Q: The target is a chemosensory protein from Neoptera: MSRLVVTESIPDALTNKCSKCSDKQKEGTKEVIHFLYQKKPEEWKLLQGKFDPENTYYENYKDELKQL

The starting minibinder is: PEELIKKFERLLDILREKKEKYRDPEIQRKIEAQEDIVENMLEEVKENPDDPEVMEYLRLLQRIFSRVVPEMIEDWYNKKNN

Predicted complex (target, then binder):
């Protein structure tokens, strides 16, 4: 069974480490999320409430955003 | 499912137009990453047109990507040319 369902990959990318994404998909997804976080805070909150109600994705990416 | 397919196809057209317009290799590589993501979403629509949960997620993602990705590409270009 090699059915790689995009719906599993996309929620995983938003809620976790994107374990089923290719390296290209991981990079592209982080660009969109980073742009939303920095430039579109209202859209980010809408997306977060729908896909990340427990704030799991923010906690996973928070360390990268805090890179000192 | 035909409306969503057309919307993703339109987004791919926009991405390909911008890739032709912006010759910078770094910008082209970033656009190609977005193309790959959108192509996967388009395949998912075609493979699961009758799954209401899948379609609900893909409609939301289509709306977000259609709003965000073109603005993001223009921001990349403007930063590079300013």
């Amino acid at each position: 069974m090699s059915r790689l369902v995009v719906t599993e990959s996309i929620p995983d990318a938003l809620t976790n480490k994107c374990s089923k994404c290719s390296d290209k998909q991981k990079e592209g997804t982080k660009e969109v999320i980073h742009f939303l976080y920095q430039k579109k805070p209202e859209e980010w909150k809408l997306l977060q409430g729908k896909f990340d109600p427990e704030n799991t994705y923010y906690e996973n990416y928070k360390d990268e955003l805090k890179q000192l | 499912p035909e409306e969503l397919i057309k919307k993703f196809e339109r987004l791919l057209d926009i991405l390909r137009e911008k890739k032709e317009k912006y010759r910078d290799p770094e910008i082209q590589r970033k656009i190609e990453a977005q193309e790959d993501i959108v192509e996967n979403m388009l395949e998912e629509v075609k493979e699961n047109p009758d799954d209401p949960e899948v379609m609900e997620y893909l409609r939301l993602l289509q709306r977000i990507f259609s709003r965000v990705v073109p603005e993001m590409i223009e921001d990349w270009y403007n930063k590079k040319n300013n």

A: All structures and outcomes here come from computational prediction, not from measurement.

Q: What happens with tyrosine in place of Lys30 and phenylalanine in place of Asp36 on the binder's second helix, plus lysine in place of Trp76 on its third?

A: Predicted affinity is about the same, so the starting design remains the parent, the best so far and the basis for further changes. Tyr30 rests against target Glu31, and Phe36 against target Lys24 and Gln25, where the old side chains only grazed. Lys76 loses the tryptophan's faint touch on target Glu31, and binder Ile37 leaves target Gln25, so gains and losses may cancel.

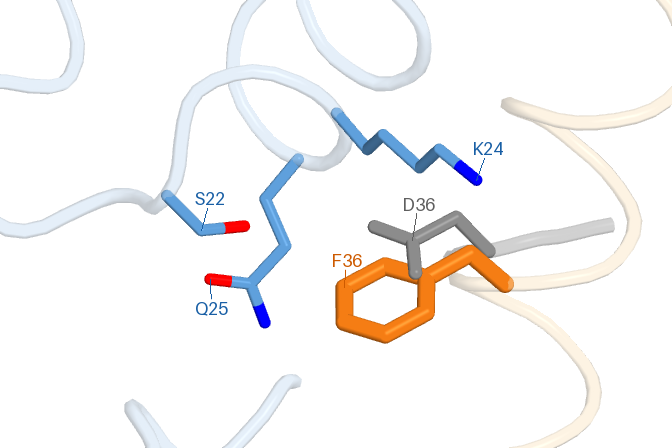
Phenylalanine (orange) in place of Asp36 (gray), with target Ser22, Lys24 and Gln25 in blue. Each close-up shows one of several predicted models, with close polar atoms joined by dashes; a bond that most other predictions lack is treated as absent in the text.

Q: What about glutamate in place of Asp75, on the third helix?

A: The modelled interaction holds steady, and the parent stays. The longer acid still lies against target Phe35 but loses the salt bridge to target Lys39, which suggests that this charge pair is dispensable.

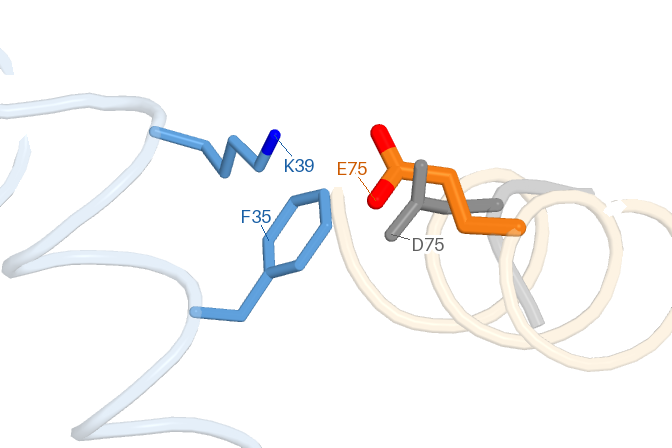
Glutamate in place of Asp75, beside target Phe35 and Lys39.

Q: And methionine in place of Leu60, on the same helix?

A: The calculation shows no real preference, so leucine stays. Leucine touches target Lys50 and Phe51, whereas methionine keeps only Phe51. A flexible hydrophobic side chain seems an adequate substitute.

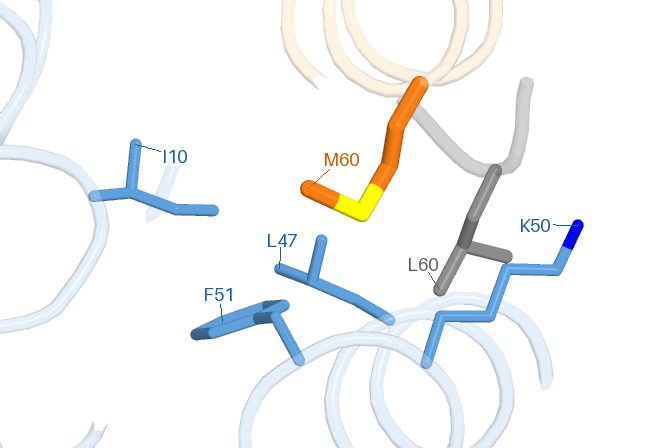
Methionine in place of Leu60, near target Ile10, Leu47, Lys50 and Phe51.

Q: How about tyrosine in place of Leu60, with aspartate in place of Glu32 on the second helix?

A: Predicted binding hardly moves, and neither change is kept. The ring adds target Leu47 to the leucine's contacts, but binder Ile64 loses that same residue, so the tyrosine may just be taking over a neighbor's job. Asp32 only brushes target Lys24.

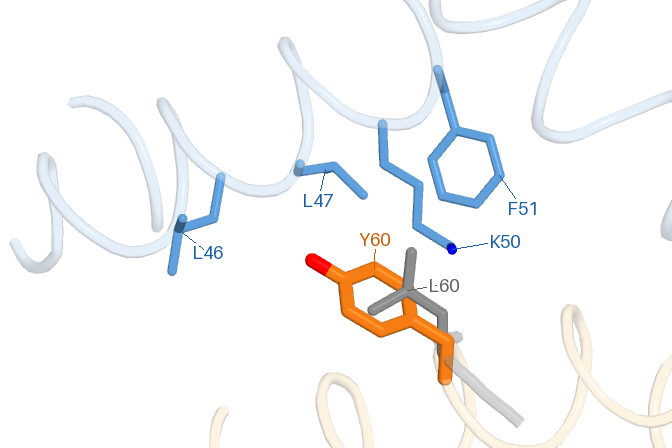
Tyrosine in place of Leu60, with target Leu46, Leu47, Lys50 and Phe51.

Q: What does phenylalanine in place of Tyr57 do on the third helix?

A: It leaves predicted affinity level and is not carried forward. Without the hydroxyl, the ring keeps target Phe51 and also reaches target Val6, Thr7 and Ile10. The contacts don't explain why this broader fit brings no gain.

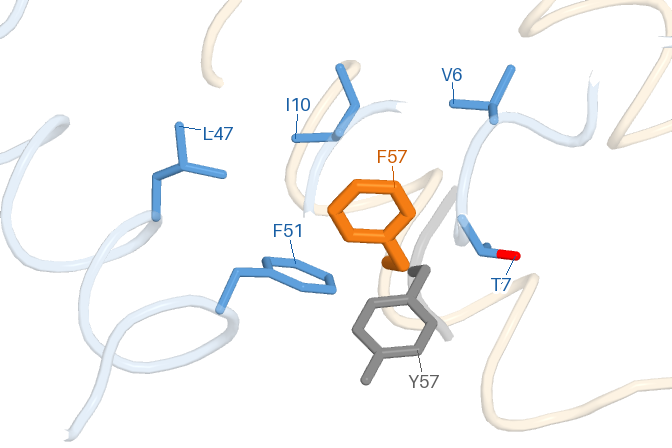
Phenylalanine in place of Tyr57, among target Val6, Thr7, Ile10 and Phe51.

Q: Suppose the second helix has valine in place of Glu44, and the third has tyrosine in place of Ile64 and isoleucine in place of Met72?

A: That is predicted to impair binding, so the parent stands. In the parent, Ile64 meets target Leu47, Met72 spans target Glu31, Val32 and Phe35, and Glu44 has no stable partner. The variant cannot be placed reliably on the target, so disrupted hydrophobic packing is only a guess.

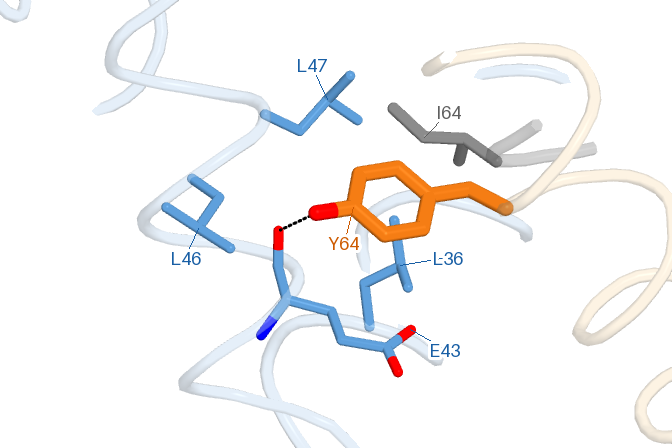
Tyrosine in place of Ile64, with target Leu36, Glu43, Leu46 and Leu47.

Q: What about isoleucine in place of Glu53 and glutamine in place of Tyr57, early in the third helix?

A: The modelled interaction gets stronger, and this variant becomes the parent. Gln57 keeps the tyrosine's contact with target Phe51 and adds target Thr7, while position 53 has no lasting contact before or after. On the second helix, Asn40 and Met41 now meet target Leu4 and Val6 respectively, and Glu44 hydrogen bonds to the backbone of target Thr7. A slimmer, polar residue at 57 may accommodate the target's N-terminal stretch, though neither change can be credited alone.

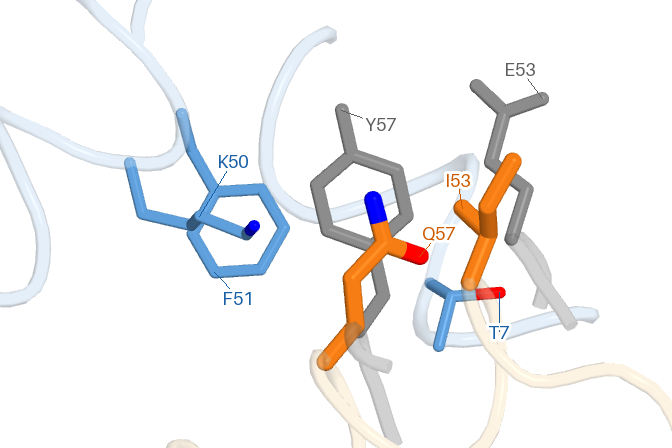
Glutamine in place of Tyr57 and isoleucine in place of Glu53, with target Thr7, Lys50 and Phe51.

Q: And tyrosine in place of the binder's Glu43 on the second helix, with serine in place of Glu56 and valine in place of Arg67 on the third?

A: Together they are predicted to boost binding, and all pass into the new parent. Each gives up a salt bridge. Tyr43 still lies along target Arg3, Ser56 holds target Lys50 by a hydrogen bond instead, and Val67 only skims target Glu43, the arginine's old partner. Exposed charge pairs compete with water and may be worth little here, but the source of the gain is unresolved.

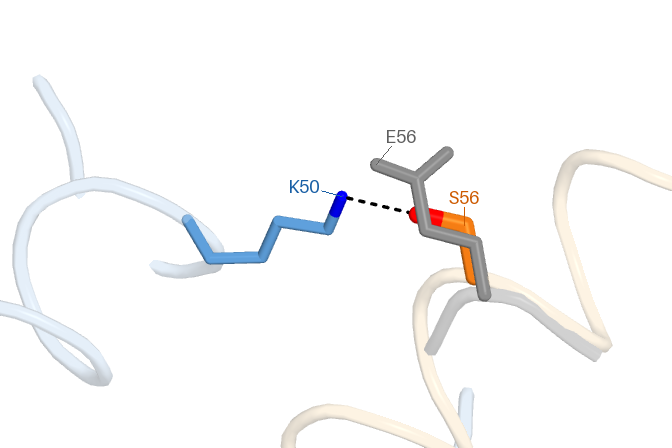
Serine in place of Glu56, next to target Lys50.

Q: What follows from threonine in place of both Ile64 and Val68, with histidine in place of Trp76, all on the third helix?

A: Predicted affinity is far lower, and the variant is dropped. Thr64 keeps target Leu36 but loses Leu47, and His76 loses the tryptophan's contact with target Glu31. Thr68 meets target Phe35 and Leu36 just as valine does. Burying hydroxyls against this greasy surface is one plausible cost.

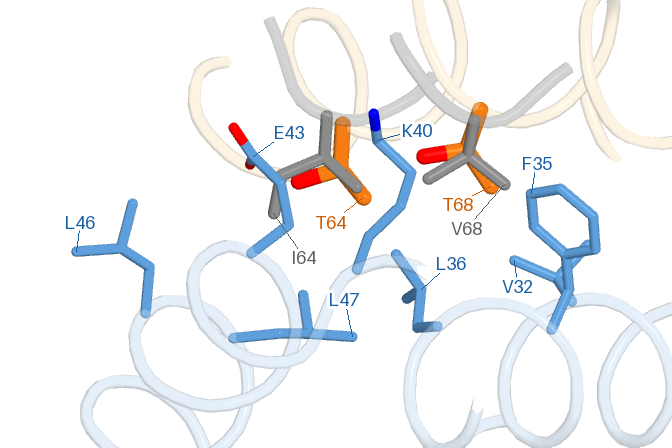
Threonine in place of both Val68 and Ile64, facing target Val32, Phe35, Leu36 and Leu47.

Q: How does isoleucine in place of Met41 fare, combined with serine in place of Asp75?

A: The calculation strongly disfavors the pair. Ile41 retains target Val6, but nearby binder Ile37 loses it. Ser75 gives up the salt bridge to target Lys39 and most of the contact with Phe35. Since glutamate loses that bridge harmlessly, reduced cover of target Phe35 or the branched shape at 41 is a likelier cause.

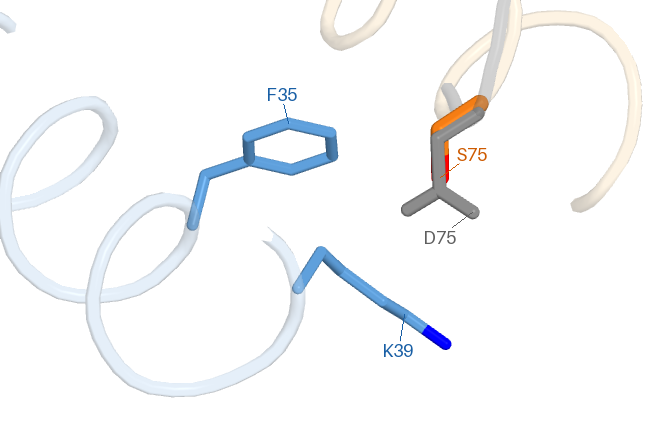
Serine in place of Asp75, with target Phe35 and Lys39.

Q: What about tryptophan in place of Asn40 together with tyrosine in place of Asp75?

A: The modelled interaction gets much weaker, so the parent is unchanged. Asn40 hydrogen bonds to target Arg3 and touches Leu4, whereas the bulky tryptophan sits against target Val6 and Ser9. Binder Tyr43 also loses target Arg3, and Glu44 its hydrogen bond to the backbone of target Val6, suggesting a displaced N-terminal stretch. Tyr75 keeps target Phe35, without the salt bridge.

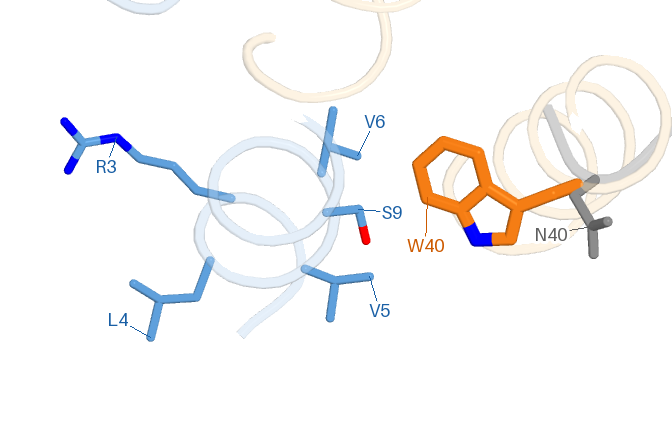
Tryptophan in place of Asn40, near target Arg3, Leu4, Val6 and Ser9.

Q: And tyrosine in place of Asp75 by itself?

A: This is predicted to improve binding, and it joins the parent. The tyrosine lies against both target Phe35 and Lys39, trading the salt bridge for packing. A broad ring probably suits the neighboring aromatic and the lysine's hydrocarbon stem. This also points to Trp40 as the previous variant's problem.

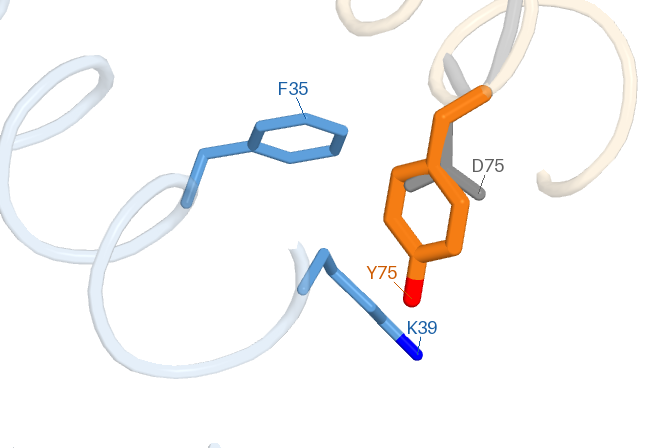
Tyrosine in place of Asp75, beside target Phe35 and Lys39.

Q: What of asparagine in place of Gln34 on the second helix, with phenylalanine in place of Leu61 and tyrosine in place of Glu71 on the third?

A: They are predicted to diminish binding sharply and are discarded. In the parent, Gln34 hydrogen bonds to the backbone of target Gly28, Leu61 nestles against target Ile10 and Phe51, and Glu71 touches target Phe35 while pairing with Lys40. A shorter amide might fall short and rings might crowd the site, but the modelled complex is too uncertain to tell.

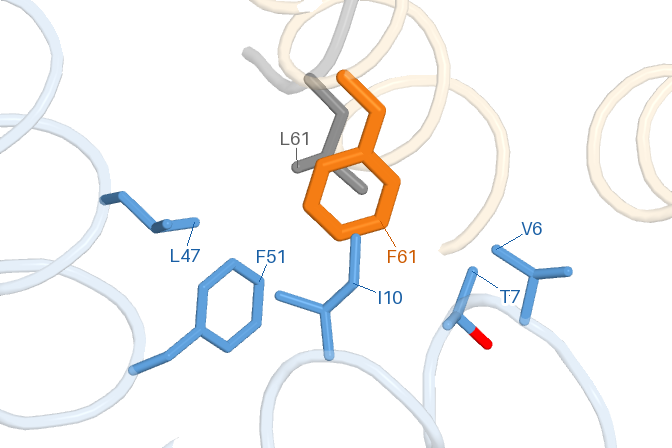
Phenylalanine in place of Leu61, with target Val6, Thr7, Ile10, Leu47 and Phe51.

Q: What does valine in place of Phe65 do, midway along the third helix?

A: It makes predicted affinity much lower, so phenylalanine stays. The ring reaches target Val32, while valine finds no consistent partner. Binder Ile37, Asn40 and Tyr43 also lose packing with the target's N-terminal stretch, so the ring's bulk may support the interface beyond its own contact.

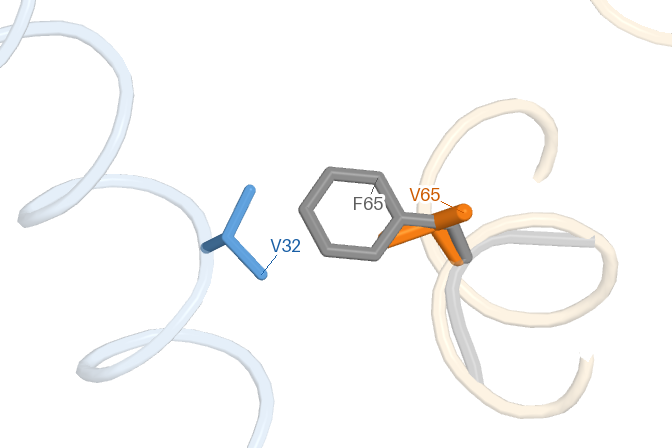
Valine in place of Phe65, opposite target Val32.

Q: How about glutamate in place of Tyr43 and isoleucine in place of Gln57?

A: This variant is heavily disfavored by the calculation and set aside. The restored glutamate fails to hold target Arg3 as tyrosine does, and binder Asn40 loses its hydrogen bond to that arginine. Ile57 keeps glutamine's partners, target Thr7 and Phe51. A loosened target Arg3 could explain the result, though either change may be responsible.

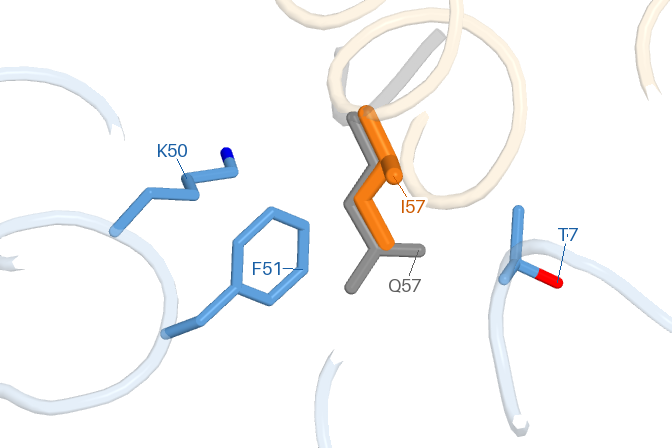
Isoleucine in place of Gln57, near target Thr7, Lys50 and Phe51.

Q: And histidine in place of Ala33 and leucine in place of Asn40 on the second helix, plus lysine in place of Ile64?

A: Predicted binding falls steeply, and the parent stands. No trustworthy arrangement emerges, so only the old contacts offer clues. Ala33 sits close to target Gly28, perhaps leaving little room, and leucine cannot make the asparagine's hydrogen bond to target Arg3. Lysine would put a charge where isoleucine meets target Leu36 and Leu47.

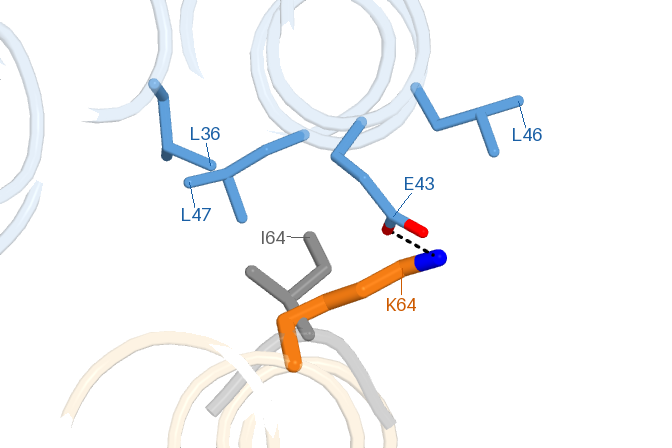
Lysine in place of Ile64, with target Leu36, Glu43, Leu46 and Leu47.

Q: What happens with alanine in place of Lys30 and valine in place of Ile64?

A: The modelled interaction becomes far weaker, and neither is kept. Alanine loses the lysine's salt bridge and most of its contact with target Glu31. Valine, a carbon shorter than isoleucine, keeps target Leu36 but no longer reaches Leu47. Either loss could matter.

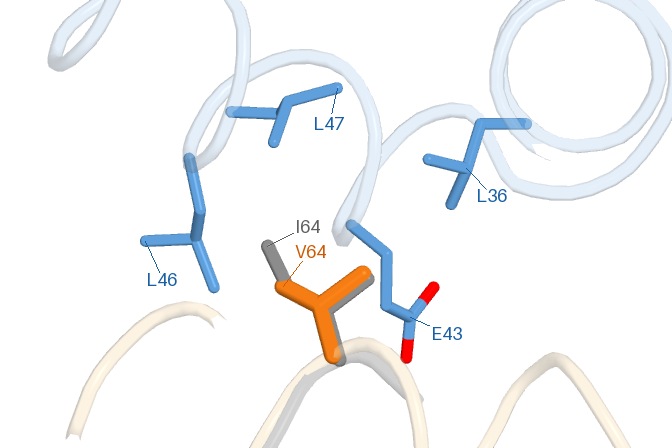
Valine in place of Ile64, facing target Leu36, Glu43, Leu46 and Leu47.

Q: What about isoleucine in place of Val54, early in the third helix?

A: Predicted affinity is essentially unchanged, so valine stays. Both side chains merely graze target Thr7, and the extra carbon appears to find nothing to cover.

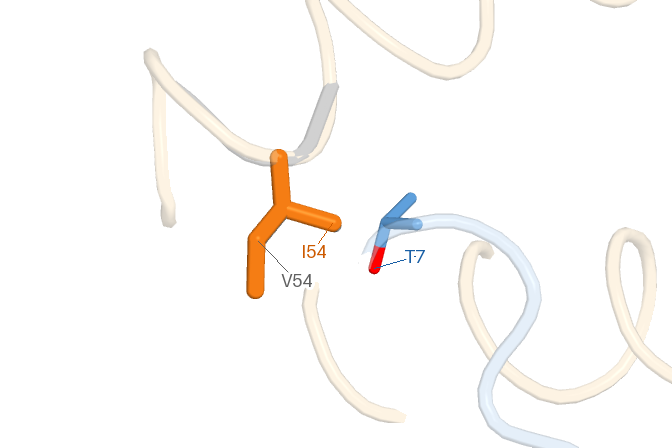
Isoleucine in place of Val54, near target Thr7.

Q: Which design comes out best overall?

A: The current parent, whose predicted binding is far stronger than the starting design's, with a confidently modelled interface: PEELIKKFERLLDILREKKEKYRDPEIQRKIEAQEDIVENMLYEVKENPDDPIVMSQLRLLQRIFSVVVPEMIEYWYNKKNN

It carries tyrosine in place of Glu43, isoleucine in place of Glu53, serine in place of Glu56, glutamine in place of Tyr57, valine in place of Arg67 and tyrosine in place of Asp75.

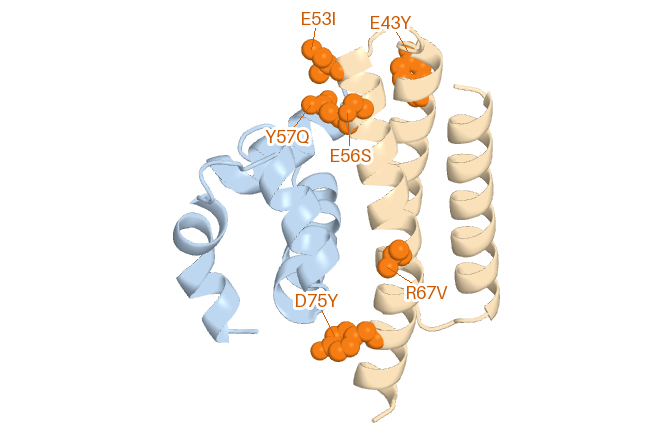
The final complex, with the target pale blue, the binder pale orange and side chains that differ from the start as orange spheres.

Q: What does this target want from a binder?

A: The predictions favor a hydrophobic face on the third helix, made of Leu61, Ile64, Phe65, Val68 and Met72, covering target Ile10, Val32, Phe35, Leu36, Leu47 and Phe51. Single changes give the clearest evidence: phenylalanine is much preferred to valine at 65, and tyrosine to aspartate at 75. Position 60 accepts other large side chains.

Around that face, they favor a hold on the target's N-terminal stretch, through hydrogen bonds from Asn40 and Glu44 and packing from Ile37, Met41, Tyr43 and Gln57. The best design also keeps Gln34 bonded to the target backbone, and salt bridges from Lys30 and Glu71 to target Glu31 and Lys40, while those from binder positions 43, 56, 67 and 75 appear replaceable.

The predictions argue against shrinking Phe65 or putting tryptophan at 40. Less certainly, because these changes come in groups, they disfavor a shorter, polar or charged residue at 64, a polar one at 68 and a small one at 75.